The binder covers a mostly helical surface on the CARD domain of cell death protein 3 from Caenorhabditis remanei. Small hydrophobic side chains lie there beside a short loop, with acidic and polar residues on either side.

Target sequence: MRQDRRNLLERNILVFSNKLQSEQILEVLIAKQILNADNGDVINSCRTERDKRKEIVKAVQRRGDVAFDAFYDALRDTGHHELAAVLEPL

Starting binder, an 87-residue minibinder: SLSLAELKVIKAKLDIQIQPYNNKLKALEDIKKELLKLDQGDKEVQALLAEIKNAKESTYKQKYKVLKPWFKVVEMMEKAEVAIANQ

The two are predicted to dock like this:
């Protein structure tokens, strides 16, 4: 993943951890084959929603620019427009 | 353009179509839990776990065909509610 995109996710991880609807985003990312079903099970094993949200962002960070693009599209498609805006340049 | 009342009917129909996928994912997770109680070094156990993983991923793909319009309908409902509130 491009370093500017990795940095953008890192700088905003608290916003995602407070606001992301983890179930919606996770299911979309699995459907798009960015995450597999085992990745989903690990994320769903987290005890708090805040940890689930953080693990989703970290899982995207560990993957390439295709994952970043899919995450951005998923945010828009699920109505997370304020969170999607955080990932937009300028 | 669709009214809020029409959108609510469409959403209710989509909610009904989503439920079988949720039930299938629950059933597949229950099967996975049973397989996880067995010897993880057994090749047949690992083959079955792989088949369950594949079935779950296929189910998520099929569910998304309903979720995609569901998300759009929910967004349209939110816009309609804002428009009514601003009258």
């Amino acid at each position: 993943m491009r370093q500017d995109r990795r940095n953008l996710l890192e700088r905003n991880i608290l916003v995602f951890s407070n606001k992301l609807q983890s179930e919606q985003i996770l299911e979309v990312l699995i459907a798009k084959q960015i995450l597999n079903a085992d990745n989903g099970d690990v994320i769903n094993s987290c005890r708090t929603e805040r940890d689930k949200r953080k693990e989703i962002v970290k899982a995207v960070q560990r993957r390439g620019d295709v994952a970043f693009d899919a995450f951005y599209d998923a945010l828009r498609d699920t109505g997370h427009h304020e969170l999607a805006a955080v990932l937009e340049p300028l | 353009s669709l009214s809020l009342a029409e959108l609510k009917v469409i959403k209710a129909k989509l909610d009904i179509q989503i439920q079988p996928y949720n039930n299938k994912l629950k059933a597949l997770e229950d099967i996975k839990k049973e397989l996880l109680k067995l010897d993880q070094g057994d090749k047949e156990v690992q083959a079955l776990l792989a088949e369950i993983k594949n079935a779950k991923e296929s189910t998520y793909k099929q569910k998304y065909k309903v979720l995609k319009p569901w998300f759009k309908v929910v967004e349209m409902m939110e816009k309609a509610e804002v428009a009514i509130a601003n009258q």

The hydrophobic stretch is formed by the target's Val28, Ile30 and Ala31. The loop, including Gln33, Leu35 and Asn36, leads to Ala37, Asp38 and Asp41, while Gln24, Glu27, Asp77, Thr78 and His81 make up much of the remaining surface. The binder lays its second helix across this site, and its first helix reaches target Asp38 and Asp41.

All structures here are computed, as is every verdict on whether a change strengthens, weakens or preserves binding; nothing is measured. Each mutant is made from, and compared with, the best design so far, called the incumbent.

The first mutant carries Glu78Lys, which reverses the charge of a second-helix residue that has no steady contact with the target. It slightly outperforms the starting design in silico and becomes the incumbent. The lysine makes no steady contact either, although binder Glu75 now packs against target His81. A more positive binder may suit this acidic surface, but the contacts offer no direct explanation.

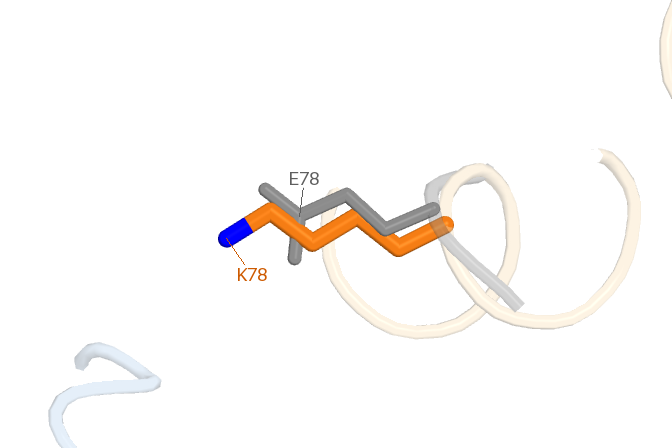
Glu78Lys, with no target residue near enough to draw; close-ups show the old side chain in gray, the new in orange and target residues in blue. Dashes in these pictures mark polar contacts in a single prediction; only those that persist from model to model count as bonds in the text.

Glu57Gln, Lys61Ile and Glu81Arg come together on the second helix. Glu57 rests against target Asn36 and Ala37 and hydrogen-bonds to the Ala37 backbone, Lys61 lies on target Ala31 and Gln33, and Glu81 has no steady partner. The mutant outperforms the incumbent in silico, and all three mutations are carried forward. Gln57 hydrogen-bonds to the backbone of target Ile30, Leu35 and Ala37, probably because its amide can donate to carbonyl oxygens as a charged carboxylate cannot. Ile61 covers the same residues as the lysine, Arg81 makes no lasting contact, and binder Glu75 loses its packing on target His81. This comparison alone cannot divide the credit.

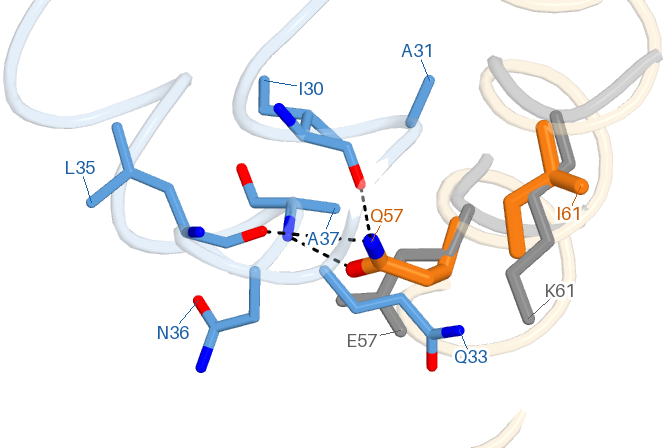
Glu57Gln and Lys61Ile beside target Ile30, Ala31, Gln33, Leu35, Asn36 and Ala37.

Lys53Asn replaces a second-helix lysine that packs against target Asn36 and Asp38 and forms a salt bridge with the latter. The computed result is a tie, so the incumbent stays. Asn53 only grazes target Ala37 and Asp38, while elsewhere binder Tyr64 and Phe71 pick up contacts with target Asp77. Either the salt bridge is worth little, as is common for exposed ion pairs, or the new contacts offset its loss.

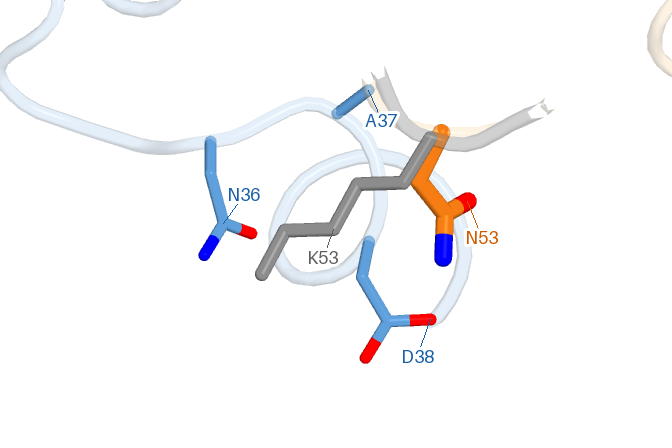
Lys53Asn with target Asn36, Ala37 and Asp38.

Ala80Val enlarges a residue late in the second helix that has no regular contact with the target. Predicted binding is essentially unchanged, and the alanine is kept. The valine finds no partner either, which probably explains the indifference.

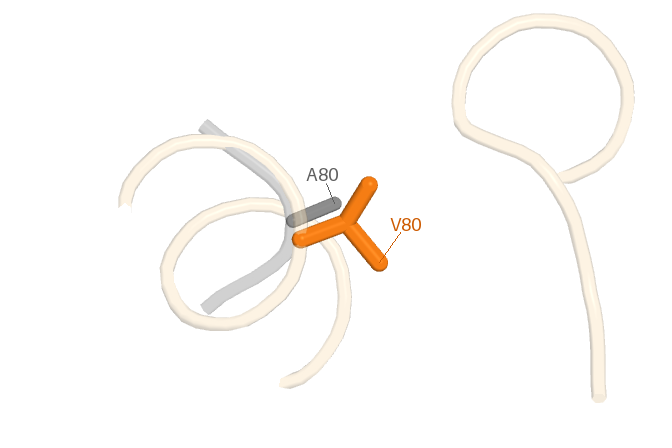
Ala80Val, with no target residue close enough to show.

The next mutant combines Lys53Val, Trp70Gln and Phe71Leu. Lys53 pairs with target Asp38; farther along the same helix, Trp70 brushes target Gln24, and Phe71 sits against Gln24, Val28 and Thr78. In silico, the combination underperforms the incumbent. Val53 touches Asp38 without a salt bridge, Gln70 has no steady contact, Leu71 reaches only Thr78, and binder Glu75 loses its hydrogen bond to target His81. Thinner contact at both ends of the interface may be responsible, but no single mutation can be blamed.

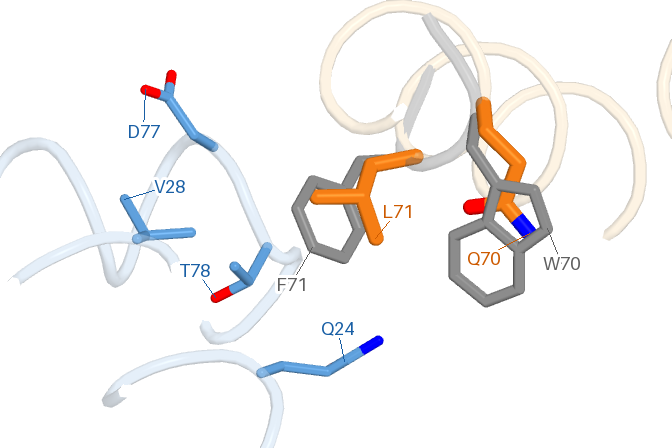
Phe71Leu and Trp70Gln near target Gln24, Val28, Asp77 and Thr78.

Ile61Phe puts an aromatic ring where isoleucine lies on target Ala31 and Gln33. This mutant underperforms in silico. Despite its size, Phe61 only skims Ala31, and binder Gln57 stops packing against target Asn36. Hydrophobicity alone seems insufficient here, and the ring probably fits less well than a compact branched chain.

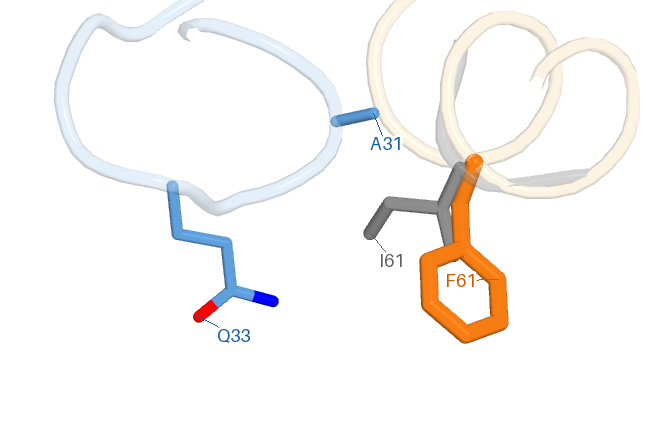
Ile61Phe opposite target Ala31 and Gln33.

Glu29Thr, Lys53Asn and Leu67Met involve both helices. In the incumbent, first-helix Glu29 has no steady contact, Lys53 meets target Asn36 and Asp38, and Leu67 lightly touches target Glu27. The mutant comes out level in silico and is not adopted. Thr29 and Met67 make no lasting contact, and Asn53 only brushes target Ala37, Asp38 and Asp41. Again the salt bridge looks dispensable, though binder Tyr64 again gains a hydrogen bond to target Asp77.

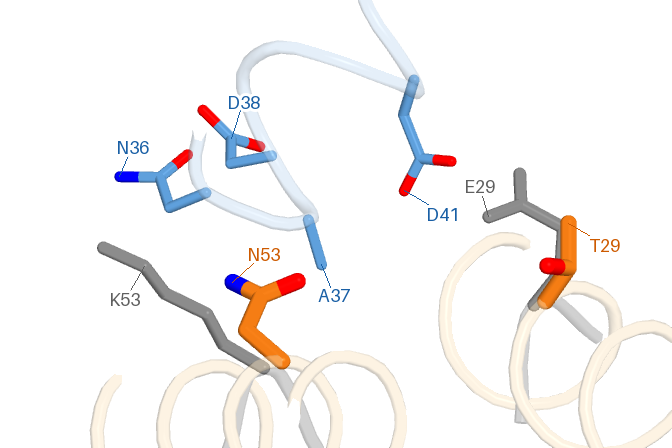
Lys53Asn and Glu29Thr with target Asn36, Ala37, Asp38 and Asp41.

Another mutant brings together Ala12Lys, Gln57Glu and Phe71Asn. Ala12, on the first helix, has no target partner, Gln57 bonds to the target backbone around the loop, and Phe71 covers target Gln24, Val28 and Thr78. It underperforms by a wide margin in silico. Of the backbone bonds, Glu57 keeps only that to Ala37. Asn71 hydrogen-bonds to Gln24 and touches target Asp77 but leaves Val28, and Lys12 makes no steady contact. Binder Lys32 also loses its salt bridge to target Asp38. Lost backbone bonding and lost hydrophobic cover plausibly add up.

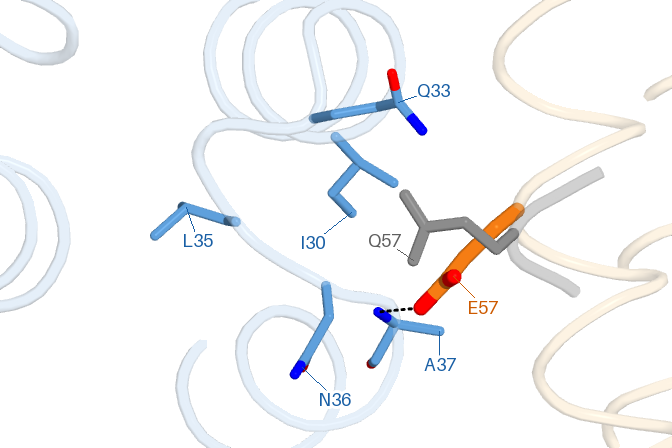
Gln57Glu among target Ile30, Gln33, Leu35, Asn36 and Ala37.

Phe71Leu now appears alone, removing the ring that lies against target Gln24, Val28 and Thr78. It matches the incumbent in silico, and phenylalanine stays. Leu71 retains only the Thr78 contact, so a smaller hydrophobic residue apparently suffices. The earlier loss with this mutation therefore probably owes more to Lys53Val, Trp70Gln or the combination.

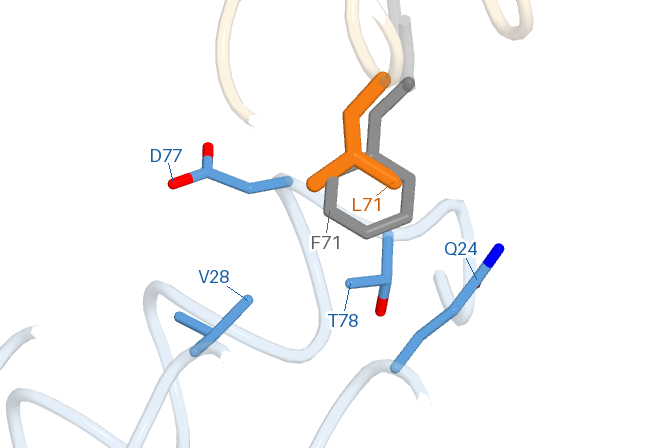
Phe71Leu with target Gln24, Val28, Asp77 and Thr78.

Ile61Lys restores the starting residue in place of the isoleucine on target Ala31 and Gln33. The reversion underperforms the incumbent in silico. Lys61 touches only Ala31, and binder Gln57 loses its hydrogen bonds to the backbone of target Ile30 and Ala37. This isolates a benefit of isoleucine, and suggests that it partly works by holding Gln57, one helical turn away, in position.

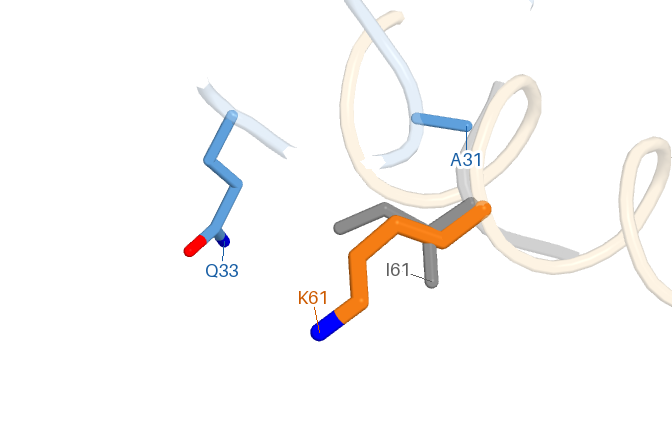
Ile61Lys beside target Ala31 and Gln33.

Leu49Ile is paired with Lys53Asn. Leu49, on the second helix, has no steady target contact, whereas Lys53 forms its salt bridge with target Asp38. Computation finds little difference, and neither mutation is kept. Ile49 stays out of contact, Asn53 grazes target Ala37, Asp38 and Asp41, and binder Tyr64 bonds to target Asp77. The same trade accompanies the other Asn53 mutants and seems roughly even.

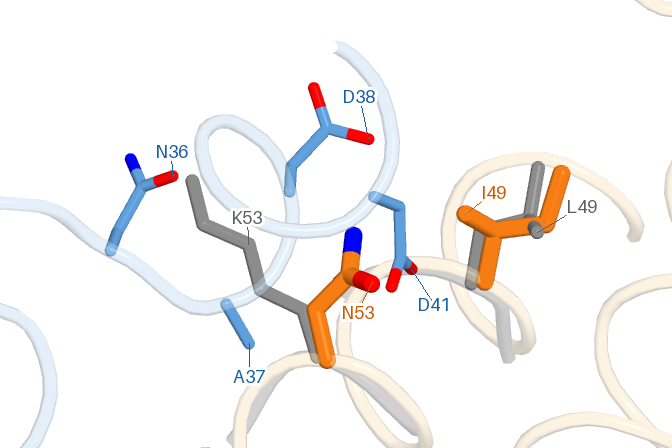
Lys53Asn and Leu49Ile, shown with target Asn36, Ala37, Asp38 and Asp41.

Glu29Lys, Gln57Ser and Phe71Ser change a glutamate without a steady partner, the glutamine bonded to the target backbone, and the ring over target Gln24, Val28 and Thr78. The mutant underperforms heavily in silico. The binder cannot be placed on the target with confidence, so no new contacts can be trusted. Serine is plausibly too short to do the job of either Gln57 or Phe71, though the separate effects are unknown.

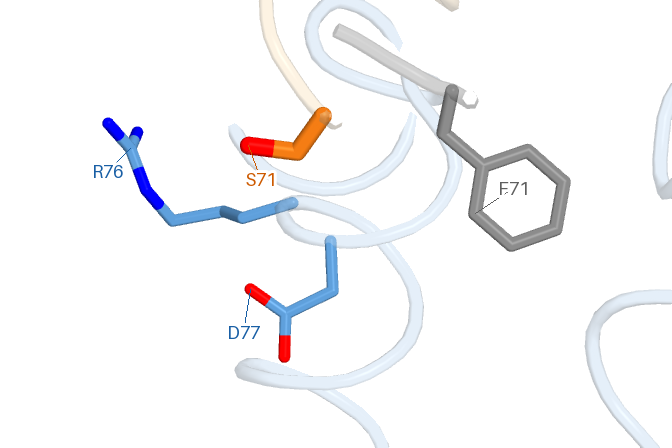
Phe71Ser, with the old binder laid onto the new pose and target Arg76 and Asp77 drawn.

Glu29Thr and Glu75Asp alter opposite edges of the interface. Glu29 has no steady contact, although in the starting design it lies near the like charge of target Asp41; Glu75 hydrogen-bonds to target His81. By a slight margin, the mutant outperforms the incumbent in silico and takes its place. Thr29 just reaches Asp41, and Asp75 only brushes His81. Removing a negative charge near Asp41 might help, but Glu29Thr also appears in an earlier tie, so the source of this small gain is uncertain.

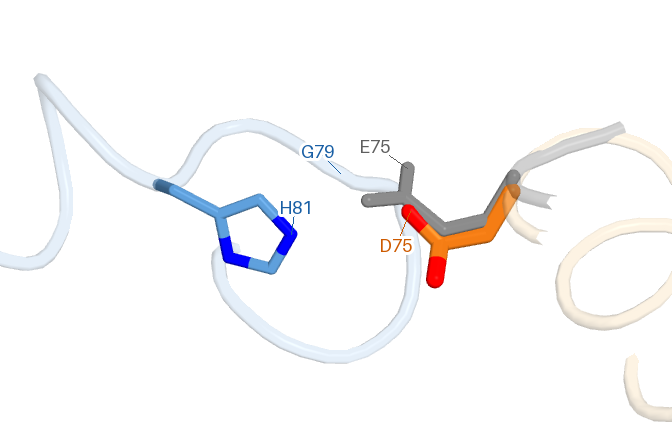
Glu75Asp near target Gly79 and His81.

Lys53Gln, Leu67Tyr and Phe71Tyr are made on this new incumbent. Lys53 pairs with target Asp38, Leu67 skims target Glu27, and Phe71 rests on target Gln24, Val28 and Thr78. In silico the mutant underperforms badly. Gln53 gives up the salt bridge but hydrogen-bonds to target Asn36 and the Asp38 backbone, Tyr67 still hardly reaches Glu27, and Tyr71 loses Val28. The added hydroxyl at position 71 may be poorly accommodated, but contacts are also gained elsewhere, and the structure does not explain so large a drop.

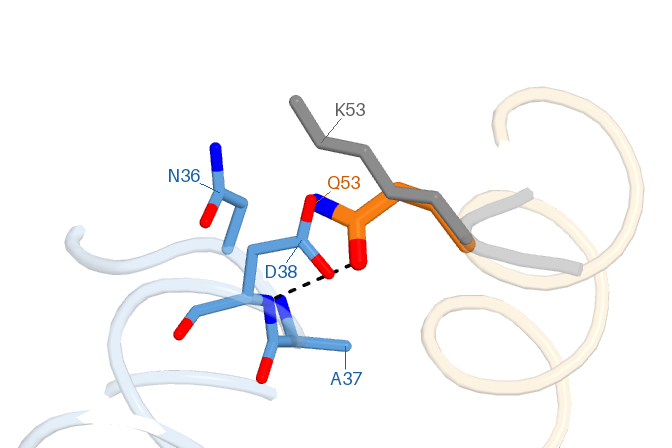
Lys53Gln against target Asn36, Ala37 and Asp38.

Lys53Gln recurs with Ile61Trp and Phe71His, replacing the partner of target Asp38, the isoleucine on target Ala31 and Gln33, and the ring that reaches target Val28. This set underperforms the incumbent in silico. Gln53 merely packs against Asp38, Trp61 keeps only Ala31, and His71 touches target Gln24, Asp77 and Thr78 but not Val28. As with Phe61, binder Gln57 comes away from target Asn36, hinting that rings at position 61 disturb their neighbour, though the other mutations may share the cost.

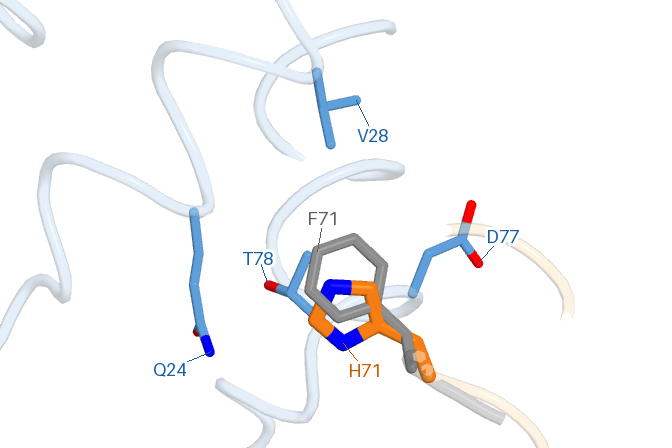
Phe71His with target Gln24, Val28, Asp77 and Thr78.

Phe71Asn, on its own, puts a small amide in place of the ring on target Gln24, Val28 and Thr78. It underperforms in silico. Asn71 hydrogen-bonds to Gln24 and still meets Thr78, but loses Val28. Since leucine also loses Val28 without a predicted penalty, the likelier cause is the loss of hydrophobic character, which the new hydrogen bond does not repay.

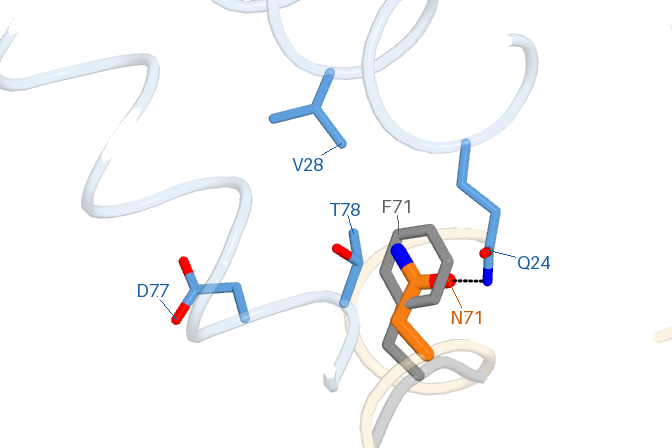
Phe71Asn beside target Gln24, Val28, Asp77 and Thr78.

Lys32Arg and Gln57Asn each preserve chemistry while changing reach. Binder Lys32, on the first helix, forms salt bridges with target Asp38 and Asp41; Gln57 now bonds to the backbone of target Ile30 and Ala37 and lies against Asn36. The pair slightly underperforms in silico. Arg32 keeps both salt bridges, whereas Asn57 retains only the Ala37 bond. The shorter amide probably cannot span the loop, although its effect is not isolated.

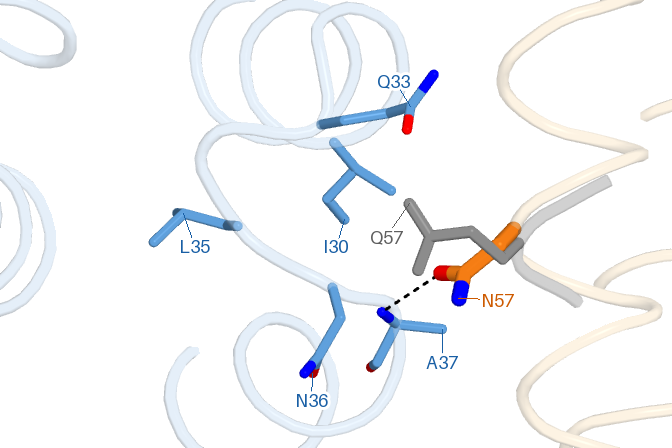
Gln57Asn among target Ile30, Gln33, Leu35, Asn36 and Ala37.

Lys63Tyr and Leu67Asn both face target Glu27, with which Lys63 forms a salt bridge and Leu67 makes glancing contact. The mutant falls far below the incumbent in silico. Tyr63 lies against Glu27 without balancing its charge, Asn67 scarcely touches it, and binder Phe71 shifts from target Val28 to Asp77. Losing the ion pair is a likely cause, but asparagine is also a poor helix former, and the two effects cannot be separated.

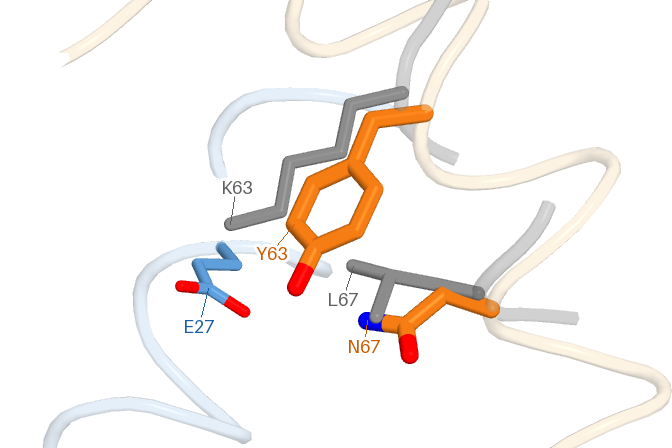
Lys63Tyr and Leu67Asn facing target Glu27.

The best design overall carries Glu29Thr, Glu57Gln, Lys61Ile, Glu75Asp, Glu78Lys and Glu81Arg. It far outperforms the starting design in silico, and its interface is predicted with confidence.

Final sequence: SLSLAELKVIKAKLDIQIQPYNNKLKALTDIKKELLKLDQGDKEVQALLAEIKNAKQSTYIQKYKVLKPWFKVVDMMKKARVAIANQ

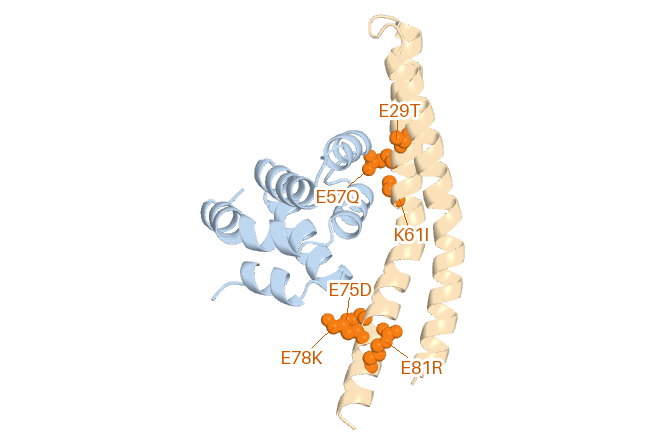
The whole final complex, with the target in pale blue, the binder in pale orange and side chains that differ from the start as orange spheres.

Against this target, the predictions favor a helix with a close-fitting centre flanked by positive charges. At binder position 57 they favor glutamine, a neutral donor long enough to reach the backbone of target Ile30 and Ala37; glutamate, serine and asparagine appear only in weaker-ranked designs, always alongside other differences. Position 61 does best with compact, branched isoleucine on target Ala31 and Gln33, and lysine and aromatic rings are best avoided. Position 71 needs a hydrophobic side chain near target Thr78. Phenylalanine and leucine both serve, while asparagine lowers predicted binding, as do combinations containing serine, histidine or tyrosine. Binder Tyr60 and Tyr64 cover the target's hydrophobic stretch, though no substitution tests them.

Around this centre, the favored design sets binder Lys32 against target Asp38 and Asp41, Lys56 against Asp41, and Lys63 against Glu27. None is tested alone, but replacing Lys63 and Leu67 together carries a large predicted cost, whereas Lys53 can become asparagine with little effect. Extra polar contacts are a poor guide, since the bond from binder Tyr64 to target Asp77 appears only in mutants that tie or underperform. The predictions favor keeping the backbone hydrogen bonds at 57, the hydrophobic fit at 61 and 71, and basic partners for the target's acids.